A binder for this globin-sensor domain protein from bdelloid rotifers has a chemical puzzle to solve. The site is mostly helical, with greasy side chains set among histidines, hydroxyl groups and charges. Covering the greasy ones risks cutting their polar neighbours off from water with nothing to bond to instead.

The target sequence: MANHIEKRLLNTNVRYRFDYIAKFLNFTVDDIAVLNNFAKIAHPHIQTLVEVIYHKLFEYDITKEYFIKQNFVFKGVKTTDNNQLTLQSEQMLFRIDSIRKYLYRILRQHIWNDAFLQYLSTIGKMHTNLAGAHSIDIDYIHINAMLGYLQHTFIEIILSSEELDDAMKKTTLLALNKLFWIQNDFFSMHYIVTPHDGN

The starting nanobody: QVQLVESGGGLVQAGGSLRLSCTASGRGSSIASMAWFRQAPGKEREFLATVLWNTGIAYYMDSVKGRFTISRDKGKNTVYLQMDSLKPEDTAVYYCTARLEDDDTKKYWGQGTQVTVSS

Every structure here is a prediction, and every verdict on binding is computed from those models rather than measured. Numbering runs sequentially along each chain, not by an antibody scheme. Swaps are always in the nanobody, and each mutant is built on, and compared with, the best design so far.

What does S33D do in CDR1, the first binding loop?

Result: The swap is predicted to be tolerated, with no clear gain, so Ser33 stays. Like serine, aspartate offers an oxygen on a short side chain, and it keeps the hydrogen bond to target Thr48.

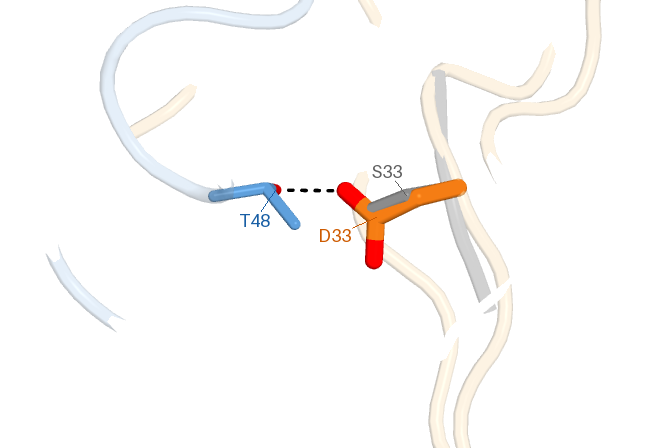
S33D beside target Thr48, with the old side chain gray, the new one orange and the target blue. Here and below, any dashes link polar atoms that lie close in one sampled model; the text counts only contacts that most of the models share.

What about T55V in CDR2?

Result: This is predicted to improve binding, and Val55 is carried forward. Both residues rest against target Ser160, which the nanobody's Ile57 now touches too. Valine has threonine's shape with a methyl replacing the hydroxyl, suggesting that this spot prefers a nonpolar surface.

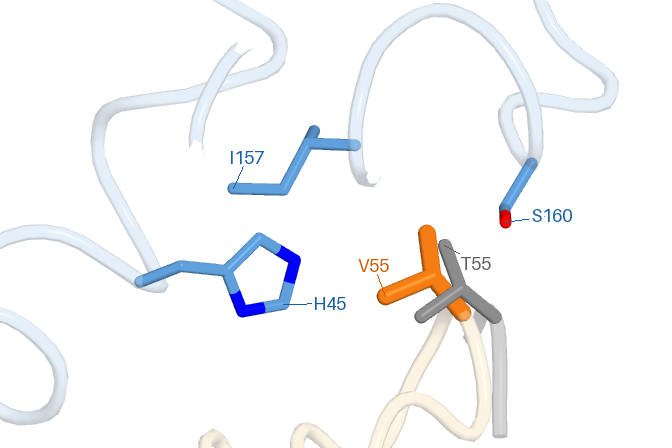
T55V with target His45, Ile157 and Ser160.

How do S33Y, I57V and Y59F fare together?

Result: The mutant is predicted to impair binding and is dropped. Tyr33 no longer hydrogen-bonds to target Thr48, and the shorter Val57 loses target Ile157 and Ser160. In CDR2, Phe59 still covers the target's Leu49, Val52, Tyr149 and Thr153 but lacks the hydroxyl that bonded to Glu156. Any of these losses could contribute.

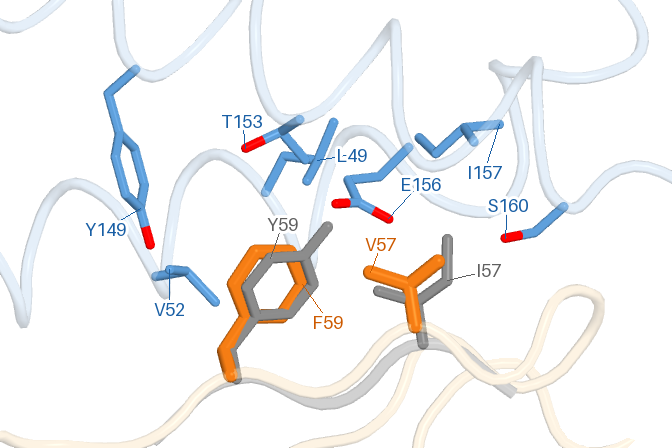
Y59F and I57V with target Leu49, Val52, Tyr149, Glu156 and Ile157.

What does S33P do alone?

Result: Proline is predicted to be damaging, so serine remains. The bond to target Thr48 disappears, along with any lasting contact from this position. Proline's side chain cannot hydrogen-bond, and its ring may also constrain the loop.

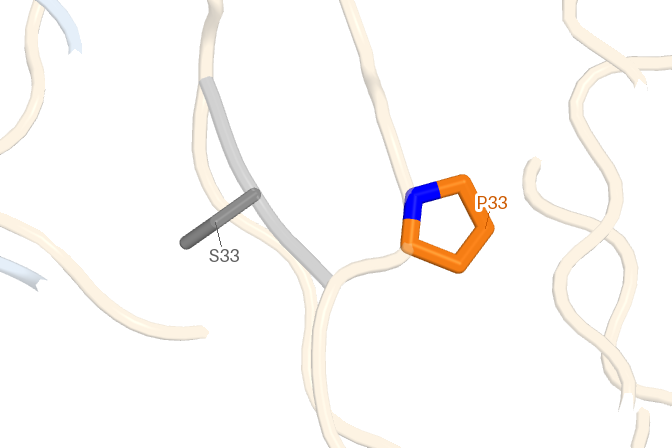
S33P, with the old binder laid onto the new pose and no target residue close enough to draw.

What if S33I and Y59L are combined with R99S in CDR3?

Result: These swaps are predicted to be severely damaging and are discarded. No reliable bound arrangement emerges. They remove the groups that bonded to target Thr48 and Glu156, plus Arg99's salt bridge to target Glu51, which may be too much polar anchoring to lose at once.

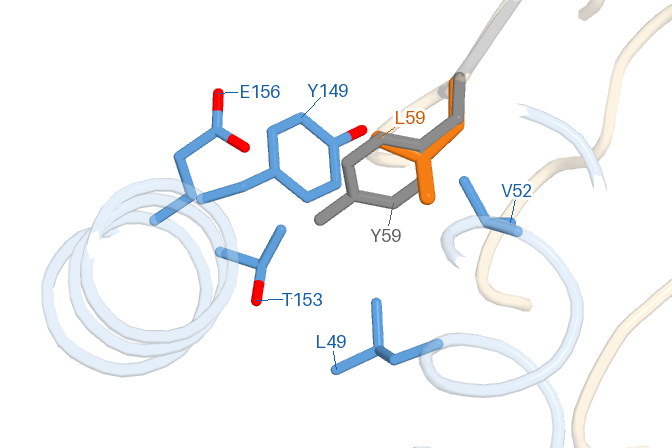
Y59L laid onto the earlier pose, with target Leu49, Val52, Tyr149 and Glu156.

How does the set A32K, N54D, Y59D and R99H behave?

Result: It is predicted to impair binding greatly and is dropped. The model cannot place the nanobody with confidence. Positions 32 and 54 only grazed the target before, but Asp59 would bring an acid to a partly greasy patch near target Glu156, and His99 is a poor substitute in a salt bridge.

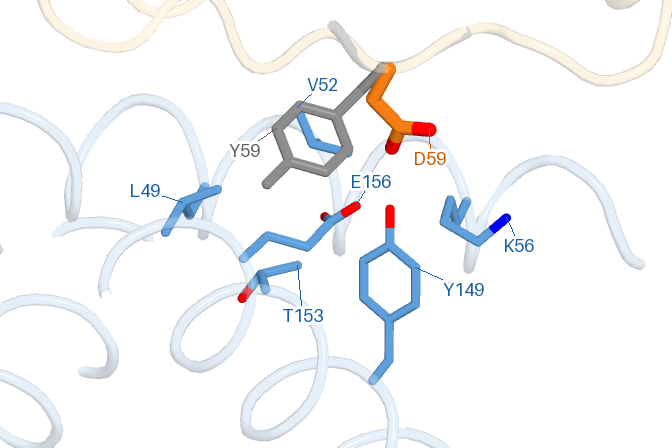
Y59D laid onto the earlier pose, with target Leu49, Val52, Lys56 and Glu156.

What happens with N54S, I57V and D104L?

Result: The trio is predicted to be advantageous and becomes the best design so far. In CDR2, Ser54 hydrogen-bonds to target His45, which asparagine only brushed. In CDR3, Leu104 gives up aspartate's salt bridge to target Arg100 and lies against target His43 and Pro44, whose rings suit a nonpolar partner. Val57 keeps only target Glu156, while Val55 picks up target Ile157. No single swap can claim the gain.

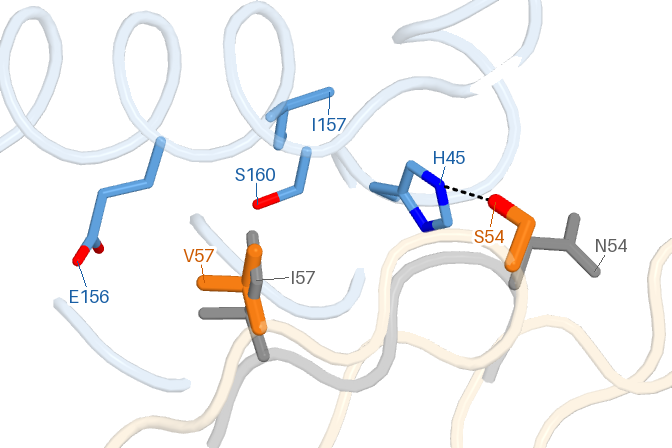
I57V and N54S with target His45, Glu156, Ile157 and Ser160.

Does A58T in CDR2 matter?

Result: It is predicted to be tolerated without benefit, and Ala58 stays. Neither side chain makes a persistent contact with the target.

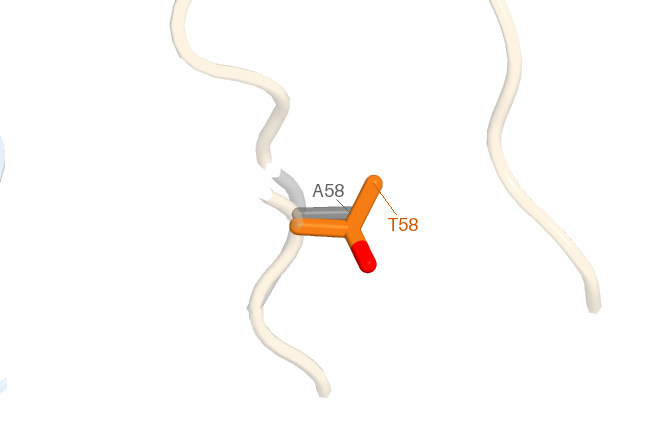
A58T, with no target residue close enough to draw.

What comes of V55R, Y59W, R99S and L104A?

Result: Binding is predicted to be strongly impaired, and none is kept. Arg55 bonds to target His45 and Glu163 but leaves Ile157 and Ser160, while Trp59 touches the same residues as tyrosine did. Ser99 abandons the target's Gln47, Thr48 and Glu51, and little Ala104 trades target His43 and Pro44 for Gln47. The new bonds apparently cannot make up for the losses.

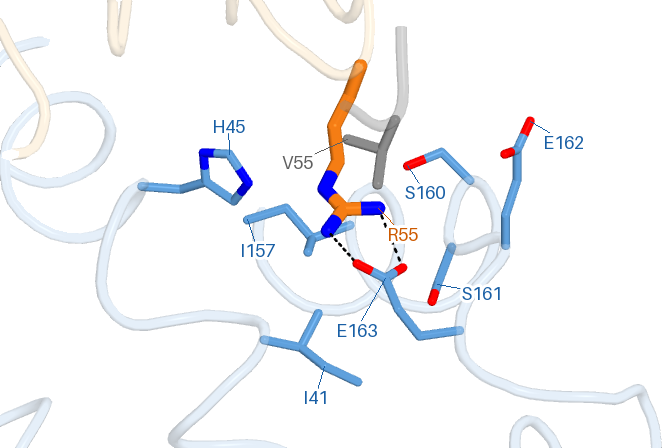
V55R with target His45, Ile157, Ser160 and Glu163.

What about T50D, E101F and L104D?

Result: This mutant is predicted to be highly damaging and is set aside. It yields no trustworthy complex. Thr50 in CDR2 sat against target Thr48, and Glu101 in CDR3 against target Pro44. Aspartate at 104 appeared in earlier designs that did dock, so suspicion leans toward a buried charge at 50 or a bulky ring at 101.

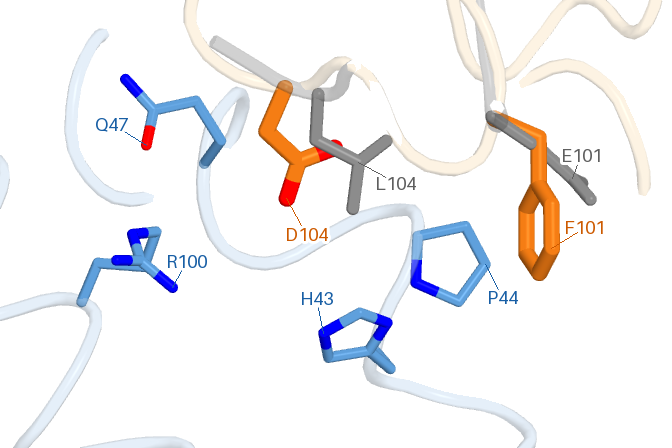
L104D and E101F laid onto the earlier pose, with target His43, Pro44, Gln47 and Arg100.

How does S33D fare alongside R99Y, D103N and L104I?

Result: The combination is predicted to improve binding, and all four swaps are carried forward. Asp33 hydrogen-bonds to both target His45 and Thr48, and the backbone of the neighbouring Ala32 also bonds to His45. Tyr99 gives up arginine's salt bridge and its bond to target Thr48, instead lying along target Gln47 and Glu51 and hydrogen-bonding to the latter. Ile104 adds Gln47 to leucine's contacts, while position 103 still makes no steady contact. S33D was neutral alone, so any benefit from it probably depends on its surroundings.

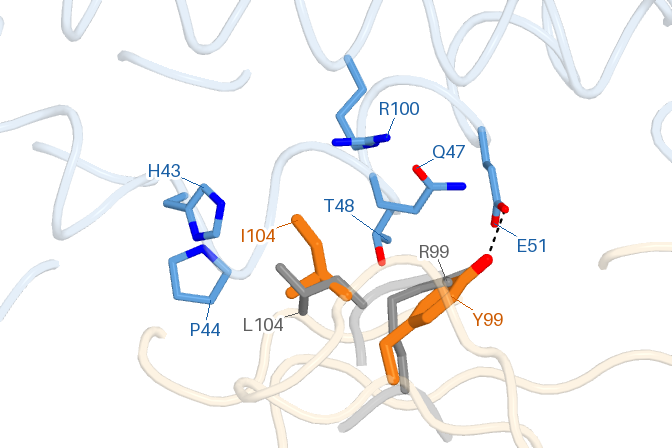
L104I and R99Y with target His43, Pro44, Gln47 and Glu51.

What do D33R, L52H and Y59R do?

Result: They are predicted to impair binding severely and are not kept. No dependable binding geometry is found. Arg33 would put a long cation where a short acid bonded, and His52 a polar ring where a CDR2 leucine nestled among target His45, Thr48, Leu49 and Ile157. Arg59 also removes an aromatic ring, so the blame cannot be assigned.

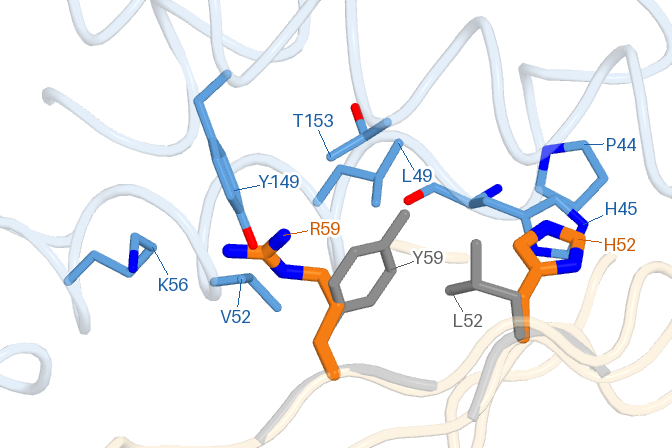
Y59R and L52H laid onto the earlier pose, with target His45, Leu49, Val52 and Tyr149.

What is the effect of D33E, one carbon longer?

Result: It is predicted to be very damaging, so Asp33 stays. Glutamate still bonds to target Thr48 but loses His45 and brings its charge near the target's negative Glu51. Ala32's backbone bond to His45 goes too. Reach seems to matter here, since the charge is unchanged.

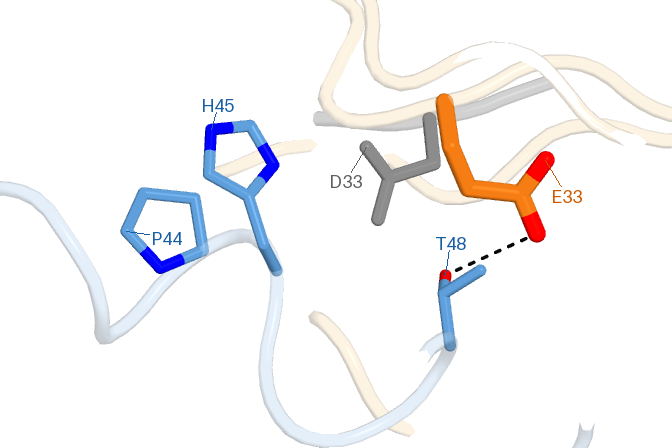
D33E with target Pro44, His45 and Thr48.

What follows from V55P, V57T, Y59Q and E101Y?

Result: The set is predicted to impair binding substantially and is dropped. Pro55 only skims the target, and Gln59 bonds to target Tyr149 but loses Leu49, Val52, Thr153 and Glu156. Thr57 and Tyr101 keep their predecessors' contacts. Thinner nonpolar coverage is a plausible cause, though Ser54's bond to target His45 also vanishes.

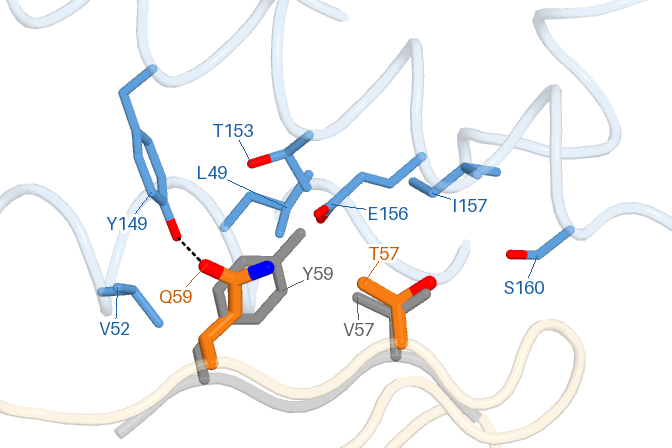
Y59Q and V57T with target Leu49, Val52, Tyr149 and Glu156.

What does L52N do by itself?

Result: This swap is predicted to be severely damaging, and Leu52 remains. The nanobody no longer finds a convincing position. Asparagine is close to leucine in size, but its polar amide probably makes a poor partner for target Leu49 and Ile157.

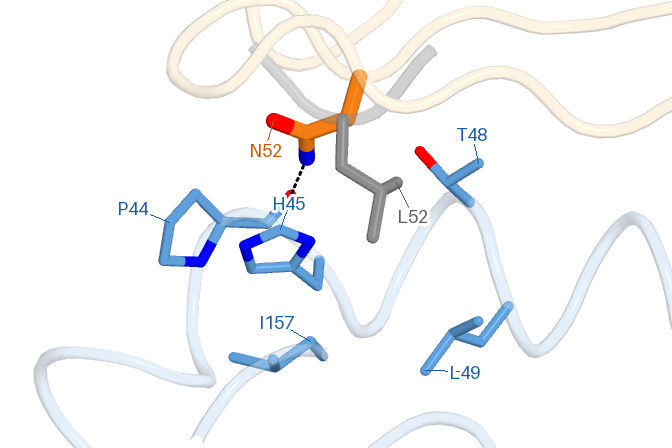
L52N with target His45, Thr48, Leu49 and Ile157.

How about L52I, V55P, I104L and K107R?

Result: Together they are predicted to be damaging, and none is kept. Ile52, branched closer to the backbone, loses target Leu49 and Ile157, and Leu104 loses target Gln47. Pro55 retains valine's contacts and adds target Ser161, while Arg107 in CDR3 preserves the salt bridge to target Glu51. Side-chain shape may matter as well as greasiness.

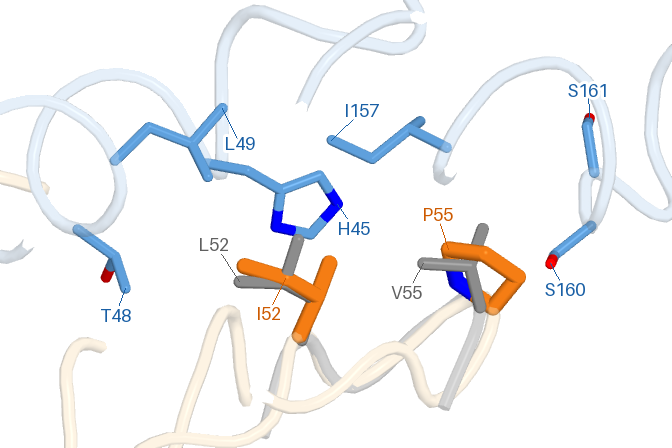
L52I and V55P with target His45, Leu49, Ile157 and Ser160.

Where do S54D, V57I, Y59R and Y99W lead?

Result: They are predicted to be tolerated, with no net gain, and are not adopted. Arg59 leaves target Leu49 and Val52 but hydrogen-bonds to Tyr149 and Thr153 and forms a salt bridge with Glu156. Asp54 keeps the bond to target His45, though near the like-charged Glu163. Ile57 adds target Ile157, and Trp99 touches target Thr48 and Glu51 without a hydrogen bond. Gains and losses may cancel.

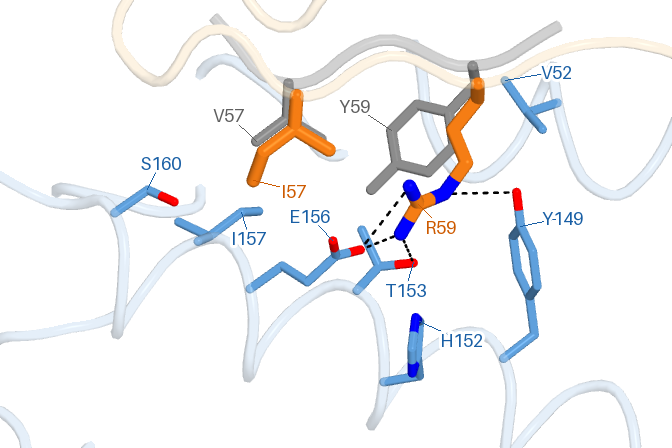
Y59R and V57I with target Tyr149, Thr153, Glu156 and Ile157.

What does Y59F do in isolation?

Result: It is predicted to be tolerated, bringing no advantage, so Tyr59 stays. The ring still covers target Leu49, Val52 and Thr153, while the Tyr149 contact and the Glu156 bond go. The hydroxyl thus appears dispensable here.

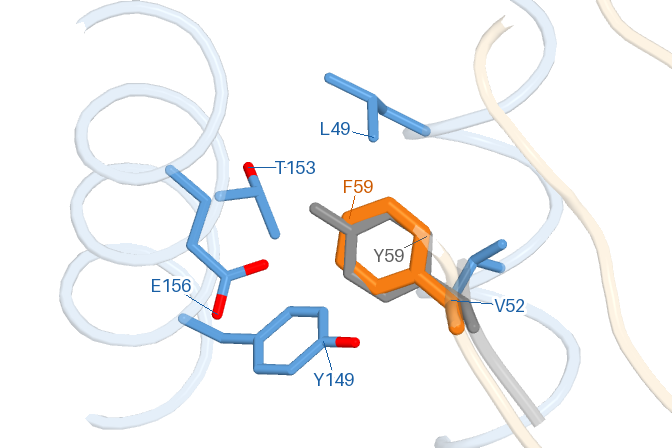
Y59F with target Leu49, Val52, Tyr149, Thr153 and Glu156.

The best design overall carries S33D, N54S, T55V, I57V, R99Y, D103N and D104I relative to the start. It has a confidently modelled interface and is predicted to bind far better than the starting nanobody.

Its sequence: QVQLVESGGGLVQAGGSLRLSCTASGRGSSIADMAWFRQAPGKEREFLATVLWSVGVAYYMDSVKGRFTISRDKGKNTVYLQMDSLKPEDTAVYYCTAYLEDNITKKYWGQGTQVTVSS

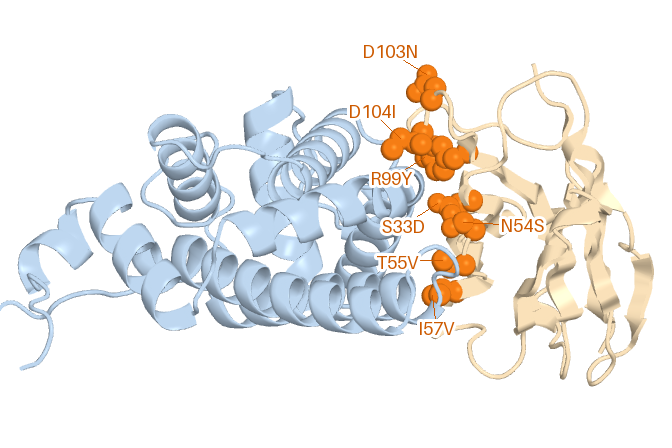
The final complex, with the target pale blue, the binder pale orange and side chains that differ from the start as orange spheres.

So what does this target want? The predictions favor a nonpolar centre in CDR2: leucine at 52 against target Leu49 and Ile157, valine at 55 beside target Ile157 and Ser160, and tyrosine or phenylalanine at 59 over target Leu49 and Val52. Arginine at 59 can also serve in some company, apparently by bonding to the patch's polar edge.

Around that centre, they favor short hydrogen-bonding side chains at 33 and 54, facing target His45 and, for 33, Thr48. On evidence from combined swaps, CDR3 does well with a large residue at 99 that reaches target Glu51, and a branched nonpolar one at 104 against target His43 and Pro44. The nanobody's Lys107 pairs with target Glu51, and its framework residues Phe47, Met61 and Asp62 extend the interface to target Val52, His55 and Glu59, though these framework positions were never varied.

The clearest things to avoid are proline or the longer glutamate at 33, and a polar residue like asparagine at 52. Shrinking 99 to serine, or putting leucine, aspartate or glutamine at 59, also looks risky, although those swaps were seen only alongside others.